The target is a GIY-YIG nuclease superfamily protein from Candidatus Lokiarchaeota, and the sequence shown may be only one domain of it.

Target sequence: MPLYYVYILKCENIKNGNVSLYTGSTQDLMKRFEQHRKGVGGAKYTRGKKLELVYFETHLTRSDVMKREYEIKSYTSSKKWEIVDEFQKKMEDSKSK

Starting binder sequence: MKKKELLEKALDVAKSFSGEGEQIIKIFLIRVLKTAFKLPKEKRKKIAKEVKKFLEKYAEYNGLDKEKVRRTVRRIRKILKSD

A model of the two together, with the target as the first chain:
């Protein structure tokens, strides 16, 4: 039974420090992240940038993950950062629990 | 053991990944385990394979302690098959 992941990468242009967010989906999160790091598998937008996995969700069906990916891609940059920050805050809070 | 207690036990395993470089494992386990316990037992047991796949690949790519990963996979599988 495969799991489906929607994820957000923080992408930093090393030369000018500009930061952007990339949204994608996959059935194998670690394999896809490595593809992004290597610049393979059609990851043109993330090529040549410093990458960090800053958010992900799990879904049980391809339909659900595709709907969620579309929804996230339609968010403003501000909204995307909001969900990333809330996710990161939960990570930081879990260190004390 | 109640389903809620099993989930809490599984989340405690996830929280053992608290060092630098381990945060992705913790988050992965928390997310996947919460999803798993929304499923019937038969489907919940199948998620153990996905946990194994993720953790083994993550350890390989990042040079992490393979024995800790193997122990974690065994503990999670046992919990997911319980009740």
């Amino acid at each position: 039974m495969p799991l489906y992941y929607v994820y957000i990468l923080k992408c930093e242009n090393i030369k000018n420090g500009n930061v952007s967010l990339y949204t994608g989906s996959t059935q194998d999160l670690m394999k896809r992240f490595e593809q992004h790091r290597k610049g393979v598998g059609g990851a043109k937008y993330t090529r040549g940038k410093k990458l960090e996995l800053v958010y992900f969700e799990t879904h049980l069906t391809r339909s659900d993950v595709m709907k969620r990916e579309y929804e996230i891609k339609s968010y403003t940059s501000s909204k995307k950062w909001e969900i990333v920050d809330e996710f990161q805050k939960k990570m930081e809070d879990s260190k004390s629990k | 053991m109640k389903k809620k207690e099993l989930l809490e036990k599984a989340l405690d395993v996830a929280k053992s990944f608290s060092g630098e470089g381990e945060q992705i494992i913790k988050i992965f386990l928390i997310r996947v385990l919460k999803t798993a316990f929304k499923l019937p037992k038969e489907k919940r047991k199948k998620i153990a394979k996905e946990v194994k796949k993720f953790l083994e690949k993550y350890a390989e790519y990042n040079g992490l302690d393979k024995e800790k990963v193997r122990r974690t996979v065994r503990r999670i599988r046992k919990i997911l098959k319980s009740d």

Everything below, structures and outcomes alike, was computed, and no experiment stands behind it.

The first design made a single change, E50D, in helix 3 of the binder. It scored about level with the starting design, which stayed the current lead. Glu50 had rested against the target's Pro2 and Leu3. Asp50 kept the negative charge on a shorter side chain and made only light contact with Pro2, Leu3 and Tyr5. Elsewhere, the binder's Lys53 gained a salt bridge with the target's Asp28, which may have offset the weaker contact.

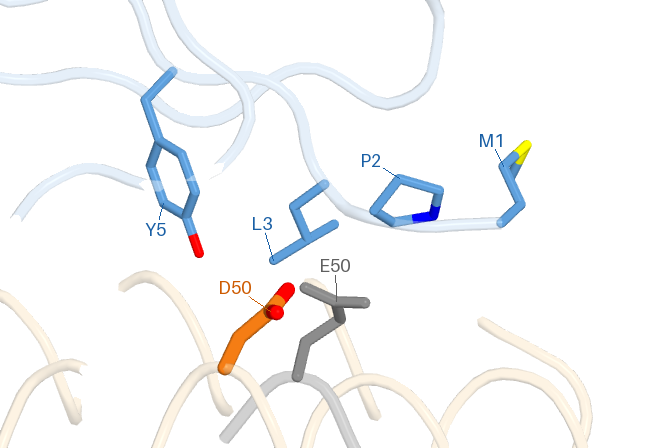
Close-up of E50D, with the old side chain in gray, the new one in orange, and the target's Met1, Pro2, Leu3 and Tyr5 in blue. Dashes in these pictures mark polar contacts in a single prediction; only those that persist from model to model count as bonds in the text.

Next came three changes together in helix 3: K46R, I47R and E50K. Predicted binding was weaker, so the lead did not change. In the lead, Lys46 touched the target's Met1, Ile47 touched Leu3, and Glu50 lay along Pro2 and Leu3. The model could not place any of the three new side chains reliably. Exchanging the greasy Ile47 for a charged arginine probably suited Leu3 poorly, but this design alone cannot divide the blame.

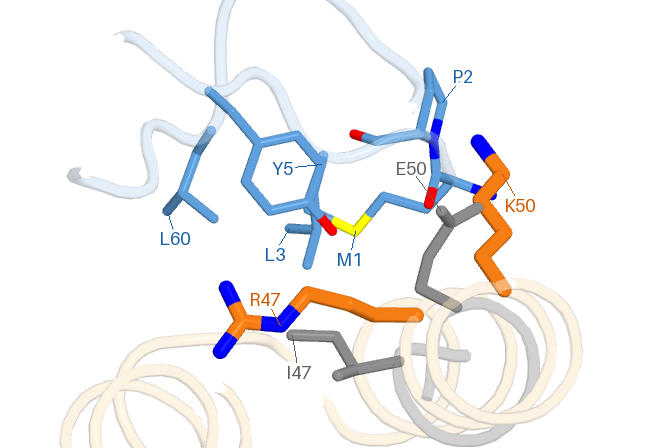
Close-up of E50K and I47R, laid onto the earlier design's pose, with the target's Met1, Pro2, Leu3, Tyr5 and Leu60.

E50K was then tried alone. It too was disfavored by the calculation, and the lead stood. The change reversed the charge beside the target's Pro2 and Leu3, and again the position of the new side chain was uncertain. Lysine at 50 was therefore expected to hurt without any help from the other two changes, perhaps because its charge gained no clear partner there.

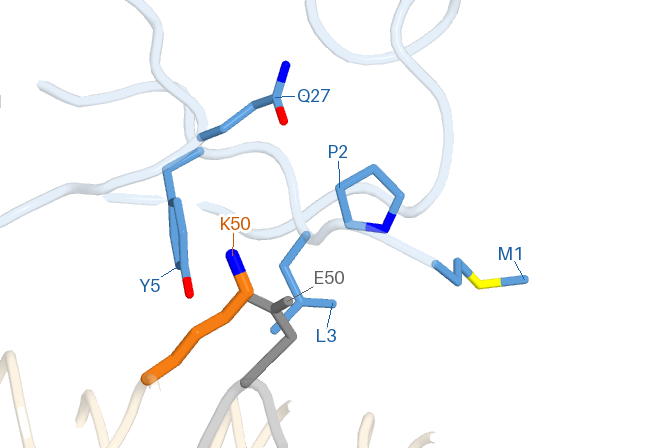
Close-up of E50K, with the target's Met1, Pro2, Leu3, Tyr5 and Gln27.

Attention moved to helix 2 of the binder with I27Y. This design scored above the lead and replaced it, so Tyr27 was carried forward. Ile27 had sat among the target's Phe56, Phe87 and Met91. Tyr27 kept all three contacts and added a hydrogen bond to Glu92. A likely reason is that tyrosine offers an aromatic ring for the greasy residues and a hydroxyl for a polar one. The gain came despite two lost contacts elsewhere, Thr35 with Leu60 and Phe54 with Leu29.

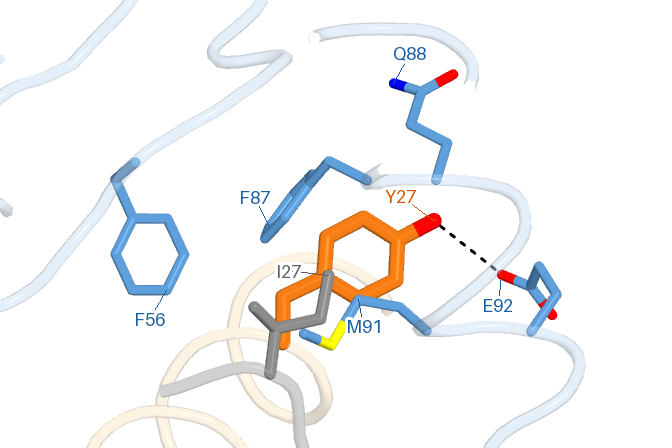
Close-up of I27Y, with the target's Phe56, Phe87, Gln88, Met91 and Glu92.

E50D returned, now on the lead carrying Tyr27. This time it was expected to hurt, and the lead was kept. Glu50 had been touching the target's Leu3; Asp50 formed a hydrogen bond to Tyr5 instead. Lys53 again gained a salt bridge with Asp28, but Lys57 lost its contact with Asp28 and Tyr61 lost Met30. Those losses may have outweighed the new polar contacts, though the balance is not obvious.

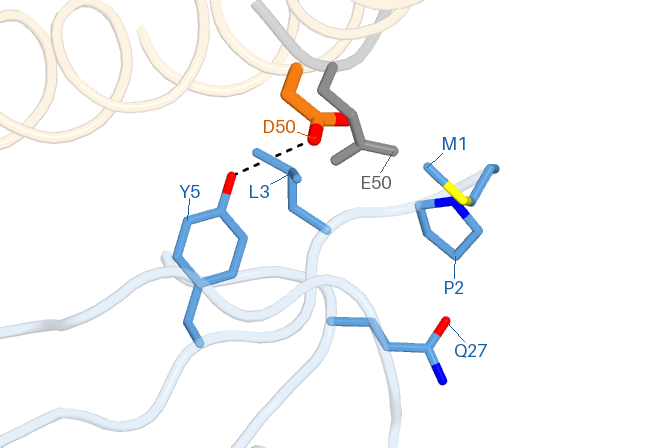
Close-up of E50D, with the target's Met1, Pro2, Leu3, Tyr5 and Gln27.

The next change was F28D, in helix 2. Predicted binding fell by a large margin, and the lead was unchanged. Phe28 had lain against the target's Tyr5 and Phe56, two aromatic residues. Asp28 could not be placed with confidence. The plainest inference is that a small, charged side chain could not replace a large aromatic one on this greasy surface.

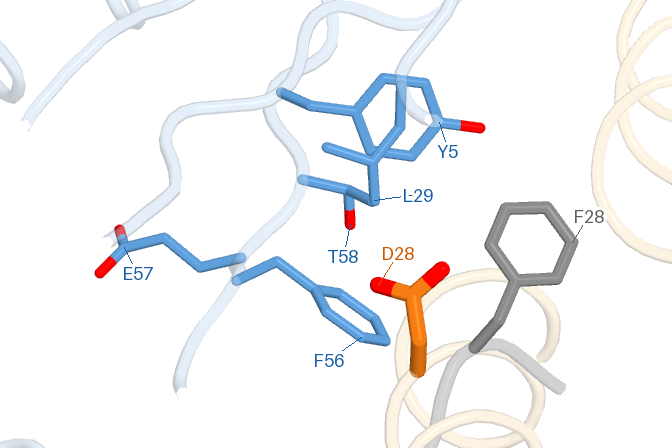
Close-up of F28D, with the target's Tyr5, Leu29, Phe56, Glu57 and Thr58.

In helix 3, F54M swapped one greasy side chain for another. It scored below the lead, which stayed in place. Phe54 had rested on the target's Met30, and Met54 reached both Leu29 and Met30, so the local contacts do not account for the drop. Farther away, Tyr27 lost its hydrogen bond to Glu92 and Lys53 lost its contact with Asp28. Whether the change at 54 caused those losses is unclear.

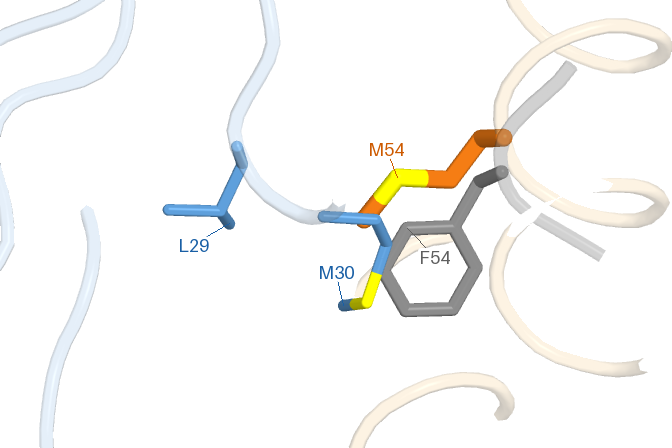
Close-up of F54M, with the target's Leu29 and Met30.

K15E reversed a charge in helix 1. The calculation favored it, and Glu15 joined Tyr27 in a new lead. Lys15 had made only slight contact with the target's Ser94. Glu15 lay against that serine and formed hydrogen bonds to both its side chain and its backbone. Those added polar contacts are the likely source of the gain.

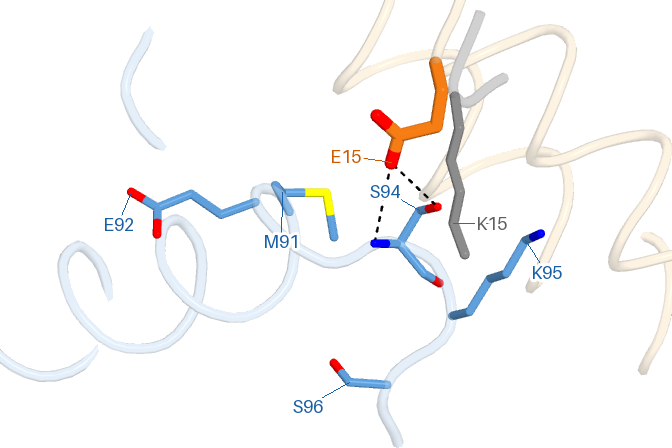
Close-up of K15E, with the target's Met91, Glu92, Ser94, Lys95 and Ser96.

F28D was tested again on this lead. Once more it scored far below, and Phe28 stayed. In this lead the phenylalanine touched the target's Tyr5, while the modelled position of Asp28 was again unreliable. The result fits the same inference: this spot loses too much when its aromatic side chain is exchanged for a charge.

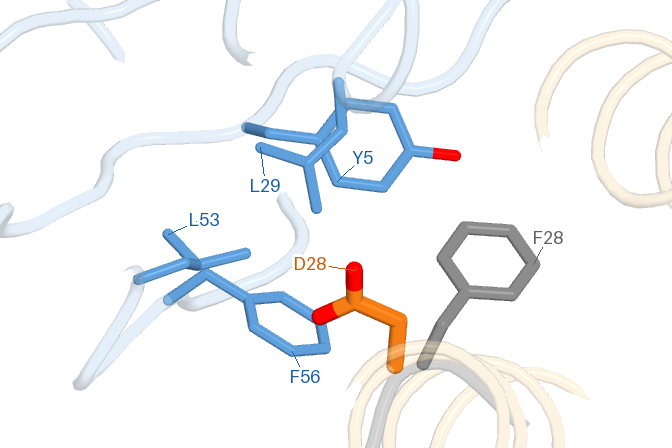
Close-up of F28D, laid onto the earlier design's pose, with the target's Tyr5, Leu29, Leu53 and Phe56.

T35D put a negative charge near the end of helix 2. Predicted binding was stronger, so Asp35 was carried forward with Tyr27 and Glu15. Thr35 had formed a hydrogen bond to the target's Thr58; Asp35 gave that up and lay against Leu60. That exchange does not explain a gain. The whole binder also shifted: Gln23 gained Met91, and Ile24 traded Leu53 for Phe56 and Phe87, while Ile30 lost Met91 and Ser94. The improvement may owe more to the new placement than to the aspartate's own contacts.

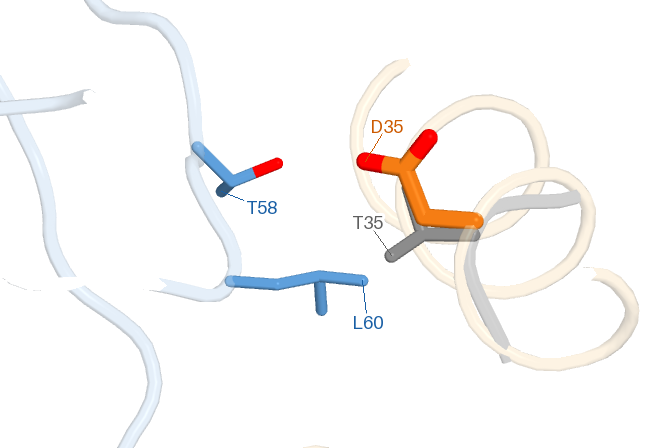
Close-up of T35D, with the old binder laid onto the new pose and the target's Thr58 and Leu60.

Y27I restored the isoleucine of the starting binder. The calculation disfavored it heavily, and the lead kept Tyr27. By now the tyrosine's hydrogen bond ran to the backbone of the target's Phe56. Ile27 still touched Phe56, Phe87 and Met91 but could not make that bond, a likely part of the loss. Nearby, Arg31 also lost its salt bridge with Glu57.

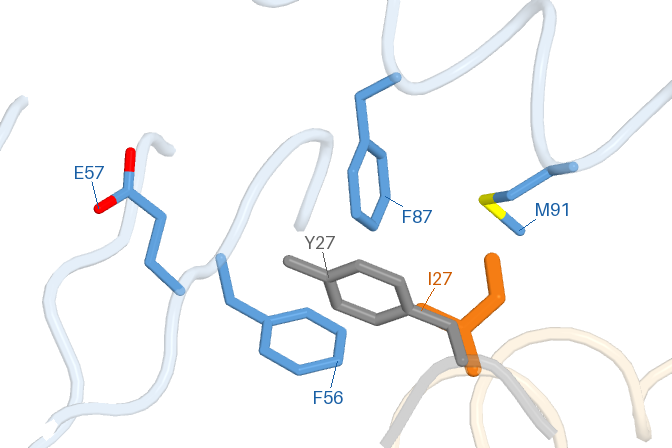
Close-up of Y27I, with the target's Phe56, Glu57, Phe87 and Met91.

Three changes then arrived together: I24V in helix 2, with E50S and K57G in helix 3. This design was expected to help, and all three joined the lead. Val24 kept the target's Phe56 and Met91 but lost Phe87. Ser50 gave up Met1 and Pro2, kept Leu3, and gained a hydrogen bond to its backbone. Gly57 lost a salt bridge with Asp28 and most of its contact with Met30. Ser50's small, uncharged side chain may have suited this spot, but the design does not show which change mattered.

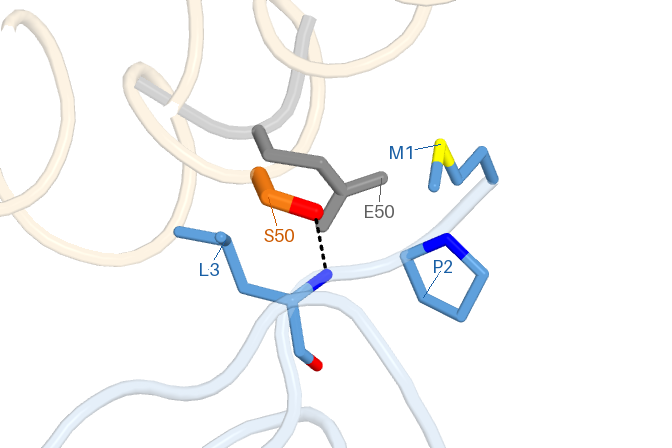
Close-up of E50S, with the target's Met1, Pro2 and Leu3.

The following design combined E22Q and Y27I in helix 2 with S50D in helix 3. It scored far below the lead, which was retained. Residue 22 had no steady contact with the target before or after. Ile27 lost the hydrogen bond to Phe56's backbone, and Asp50 lost the one to Leu3's backbone, keeping only faint contacts. The binder also shifted. Losing both bonds probably hurt, but their shares cannot be separated here.

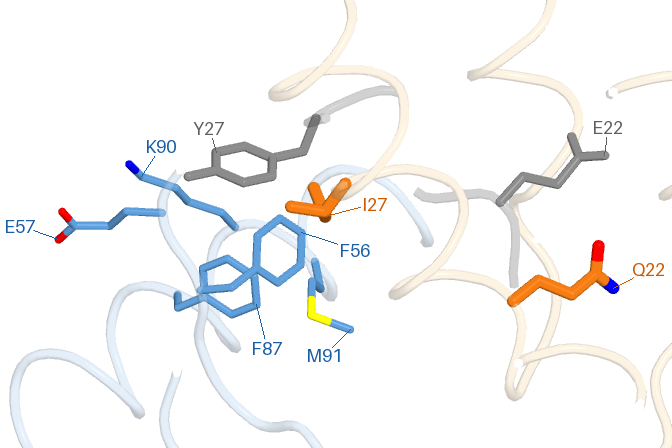
Close-up of Y27I and E22Q, with the target's Phe56, Glu57, Phe87, Lys90 and Met91.

Next, E22Q and S50D were joined by R31Q, another helix 2 change, with Tyr27 left in place. Predicted binding was weaker, and the lead held. Gln31 kept Arg31's hydrogen bonds to the side chain and backbone of the target's Thr58 but lost contact with Glu57. Asp50 kept its bond to Leu3's backbone and also touched Pro2. Gln22 met Ser94 only faintly. Losing arginine's positive charge beside Glu57 is one possible cause, though not an isolated one.

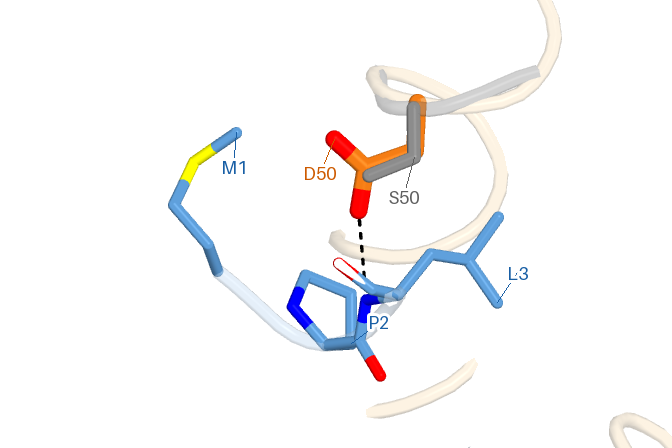
Close-up of S50D, with the target's Met1, Pro2 and Leu3.

Q23G and F28D in helix 2 were then combined with S50D. The calculation disfavored this design by a wide margin, so nothing was carried forward. Gly23 lost Gln23's contacts with the target's Met91 and Ser94. Asp28 kept Phe56 and formed hydrogen bonds to Thr58, but lost Leu3 and Tyr5. Asp50 still held Leu3's backbone. Tyr27 let go of Phe56 and Phe87. Losing greasy contact probably outweighed the new polar bonds.

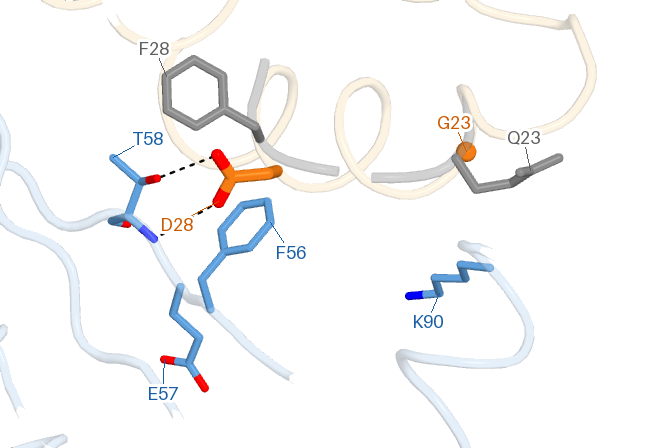
Close-up of F28D and Q23G, with the old binder laid onto the new pose and the target's Phe56, Glu57, Thr58 and Lys90.

Another helix 2 set paired V24M with Y27I and R31Q. It scored below the lead, which did not change. Met24 reached more of the target than Val24 had, touching Leu53, Phe56, Phe87 and Met91. Ile27 lost Phe56 altogether, including the backbone hydrogen bond, and Gln31 kept only its hydrogen bonds to Thr58. The longer methionine may have recovered some greasy contact, but evidently not enough to match the lead.

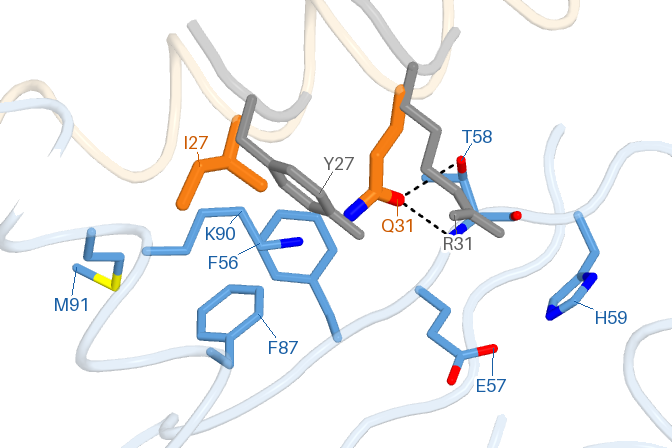
Close-up of Y27I and R31Q, with the target's Phe56, Glu57, Thr58, His59, Phe87, Lys90 and Met91.

F28D was tried by itself on this same lead. Predicted binding was again much weaker, and Phe28 remained. The phenylalanine had touched the target's Leu3, Tyr5, Phe56 and Thr58. Asp28 kept Phe56 and made hydrogen bonds to the side chain and backbone of Thr58, yet Leu3 and Tyr5 were lost, as was Tyr27's bond to Phe56's backbone. Polar bonds apparently could not repay the lost aromatic bulk.

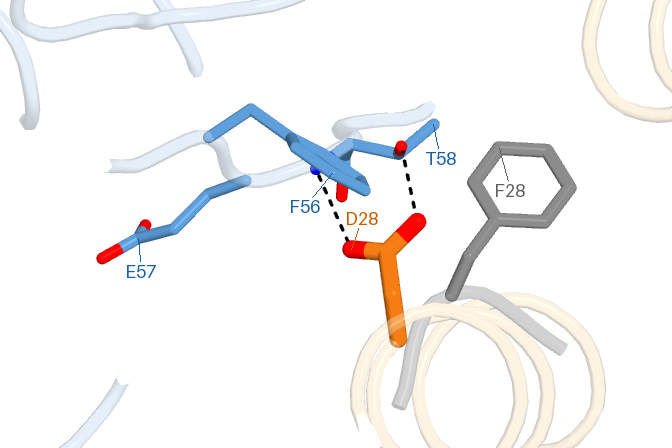
Close-up of F28D, with the old binder laid onto the new pose and the target's Phe56, Glu57 and Thr58.

S50D was also tested alone. It was expected to hurt badly, and Ser50 stayed. Asp50 lost both the contact with the target's Leu3 and the hydrogen bond to its backbone, leaving faint touches on Tyr5 and Gln27. The pose shifted, and Tyr27 lost its bond to Phe56's backbone. Asp35 gained a hydrogen bond to Thr58, which did not rescue the design. The added charge may have fitted poorly beside Leu3.

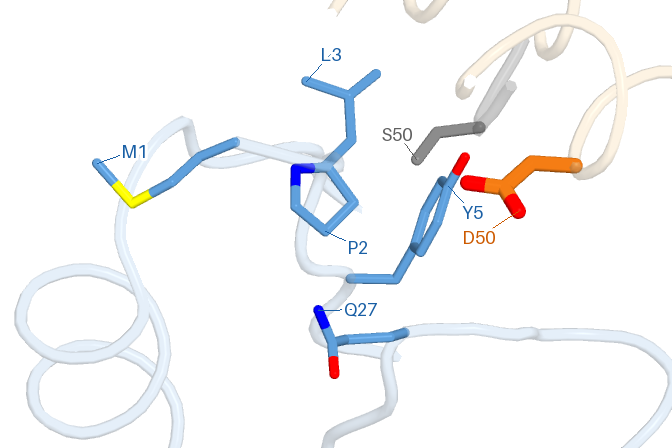
Close-up of S50D, with the target's Met1, Pro2, Leu3, Tyr5 and Gln27.

Y27I was likewise examined alone on this lead. It scored far below, and Tyr27 was kept. Ile27 touched only the target's Met91, having lost Phe56, Phe87 and the backbone hydrogen bond. Arg31 lost its contacts with Thr58 and came close to Lys90, a residue of like charge. The smaller side chain, with no hydroxyl, probably left this site underfilled.

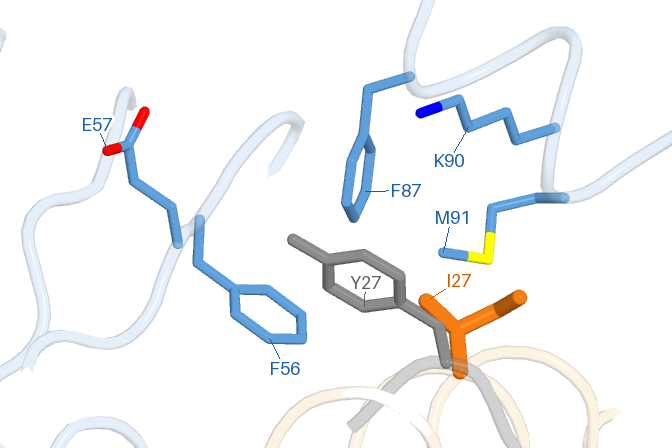
Close-up of Y27I, with the target's Phe56, Glu57, Phe87, Lys90 and Met91.

The overall best was therefore the lead set by I24V, E50S and K57G, which also carried K15E, I27Y and T35D. Its predicted binding was far stronger than that of the starting design.

Best binder sequence: MKKKELLEKALDVAESFSGEGEQVIKYFLIRVLKDAFKLPKEKRKKIAKSVKKFLEGYAEYNGLDKEKVRRTVRRIRKILKSD

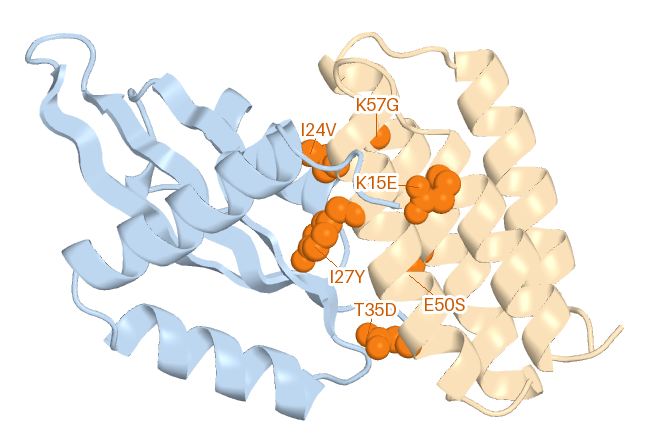
The whole final complex, with the target in pale blue, the binder in pale orange, and the side chains that differ from the start as orange spheres.

The predictions favor a binder that lays helix 2 across the target's greasy surface and supports it with helix 3. Position 28 needed a large aromatic side chain: aspartate there was strongly disfavored every time, even when it bonded to Thr58. Position 27 favored tyrosine, which could meet Phe56, Phe87 and Met91 and also form a hydrogen bond. Position 54 favored phenylalanine over methionine near Met30, on the strength of one test.

Beside Leu3, position 50 seemed to want something small and uncharged. Serine clearly beat aspartate in the later lead, although its own arrival was mixed with other changes. Lysine was disfavored there, while aspartate had matched glutamate in the starting design, so the surroundings mattered. Glutamate at 15 suited Ser94. Aspartate at 35 helped for reasons the contacts leave unclear, and the separate effects of valine at 24 and glycine at 57 remain unknown. Arginine at 31 looked useful near Glu57 and Thr58, but its replacement was never tested alone.

What to avoid, on these predictions, is placing a charge where Phe28 sits, trimming Tyr27 back to isoleucine, or assuming that a new hydrogen bond will pay for lost greasy contact.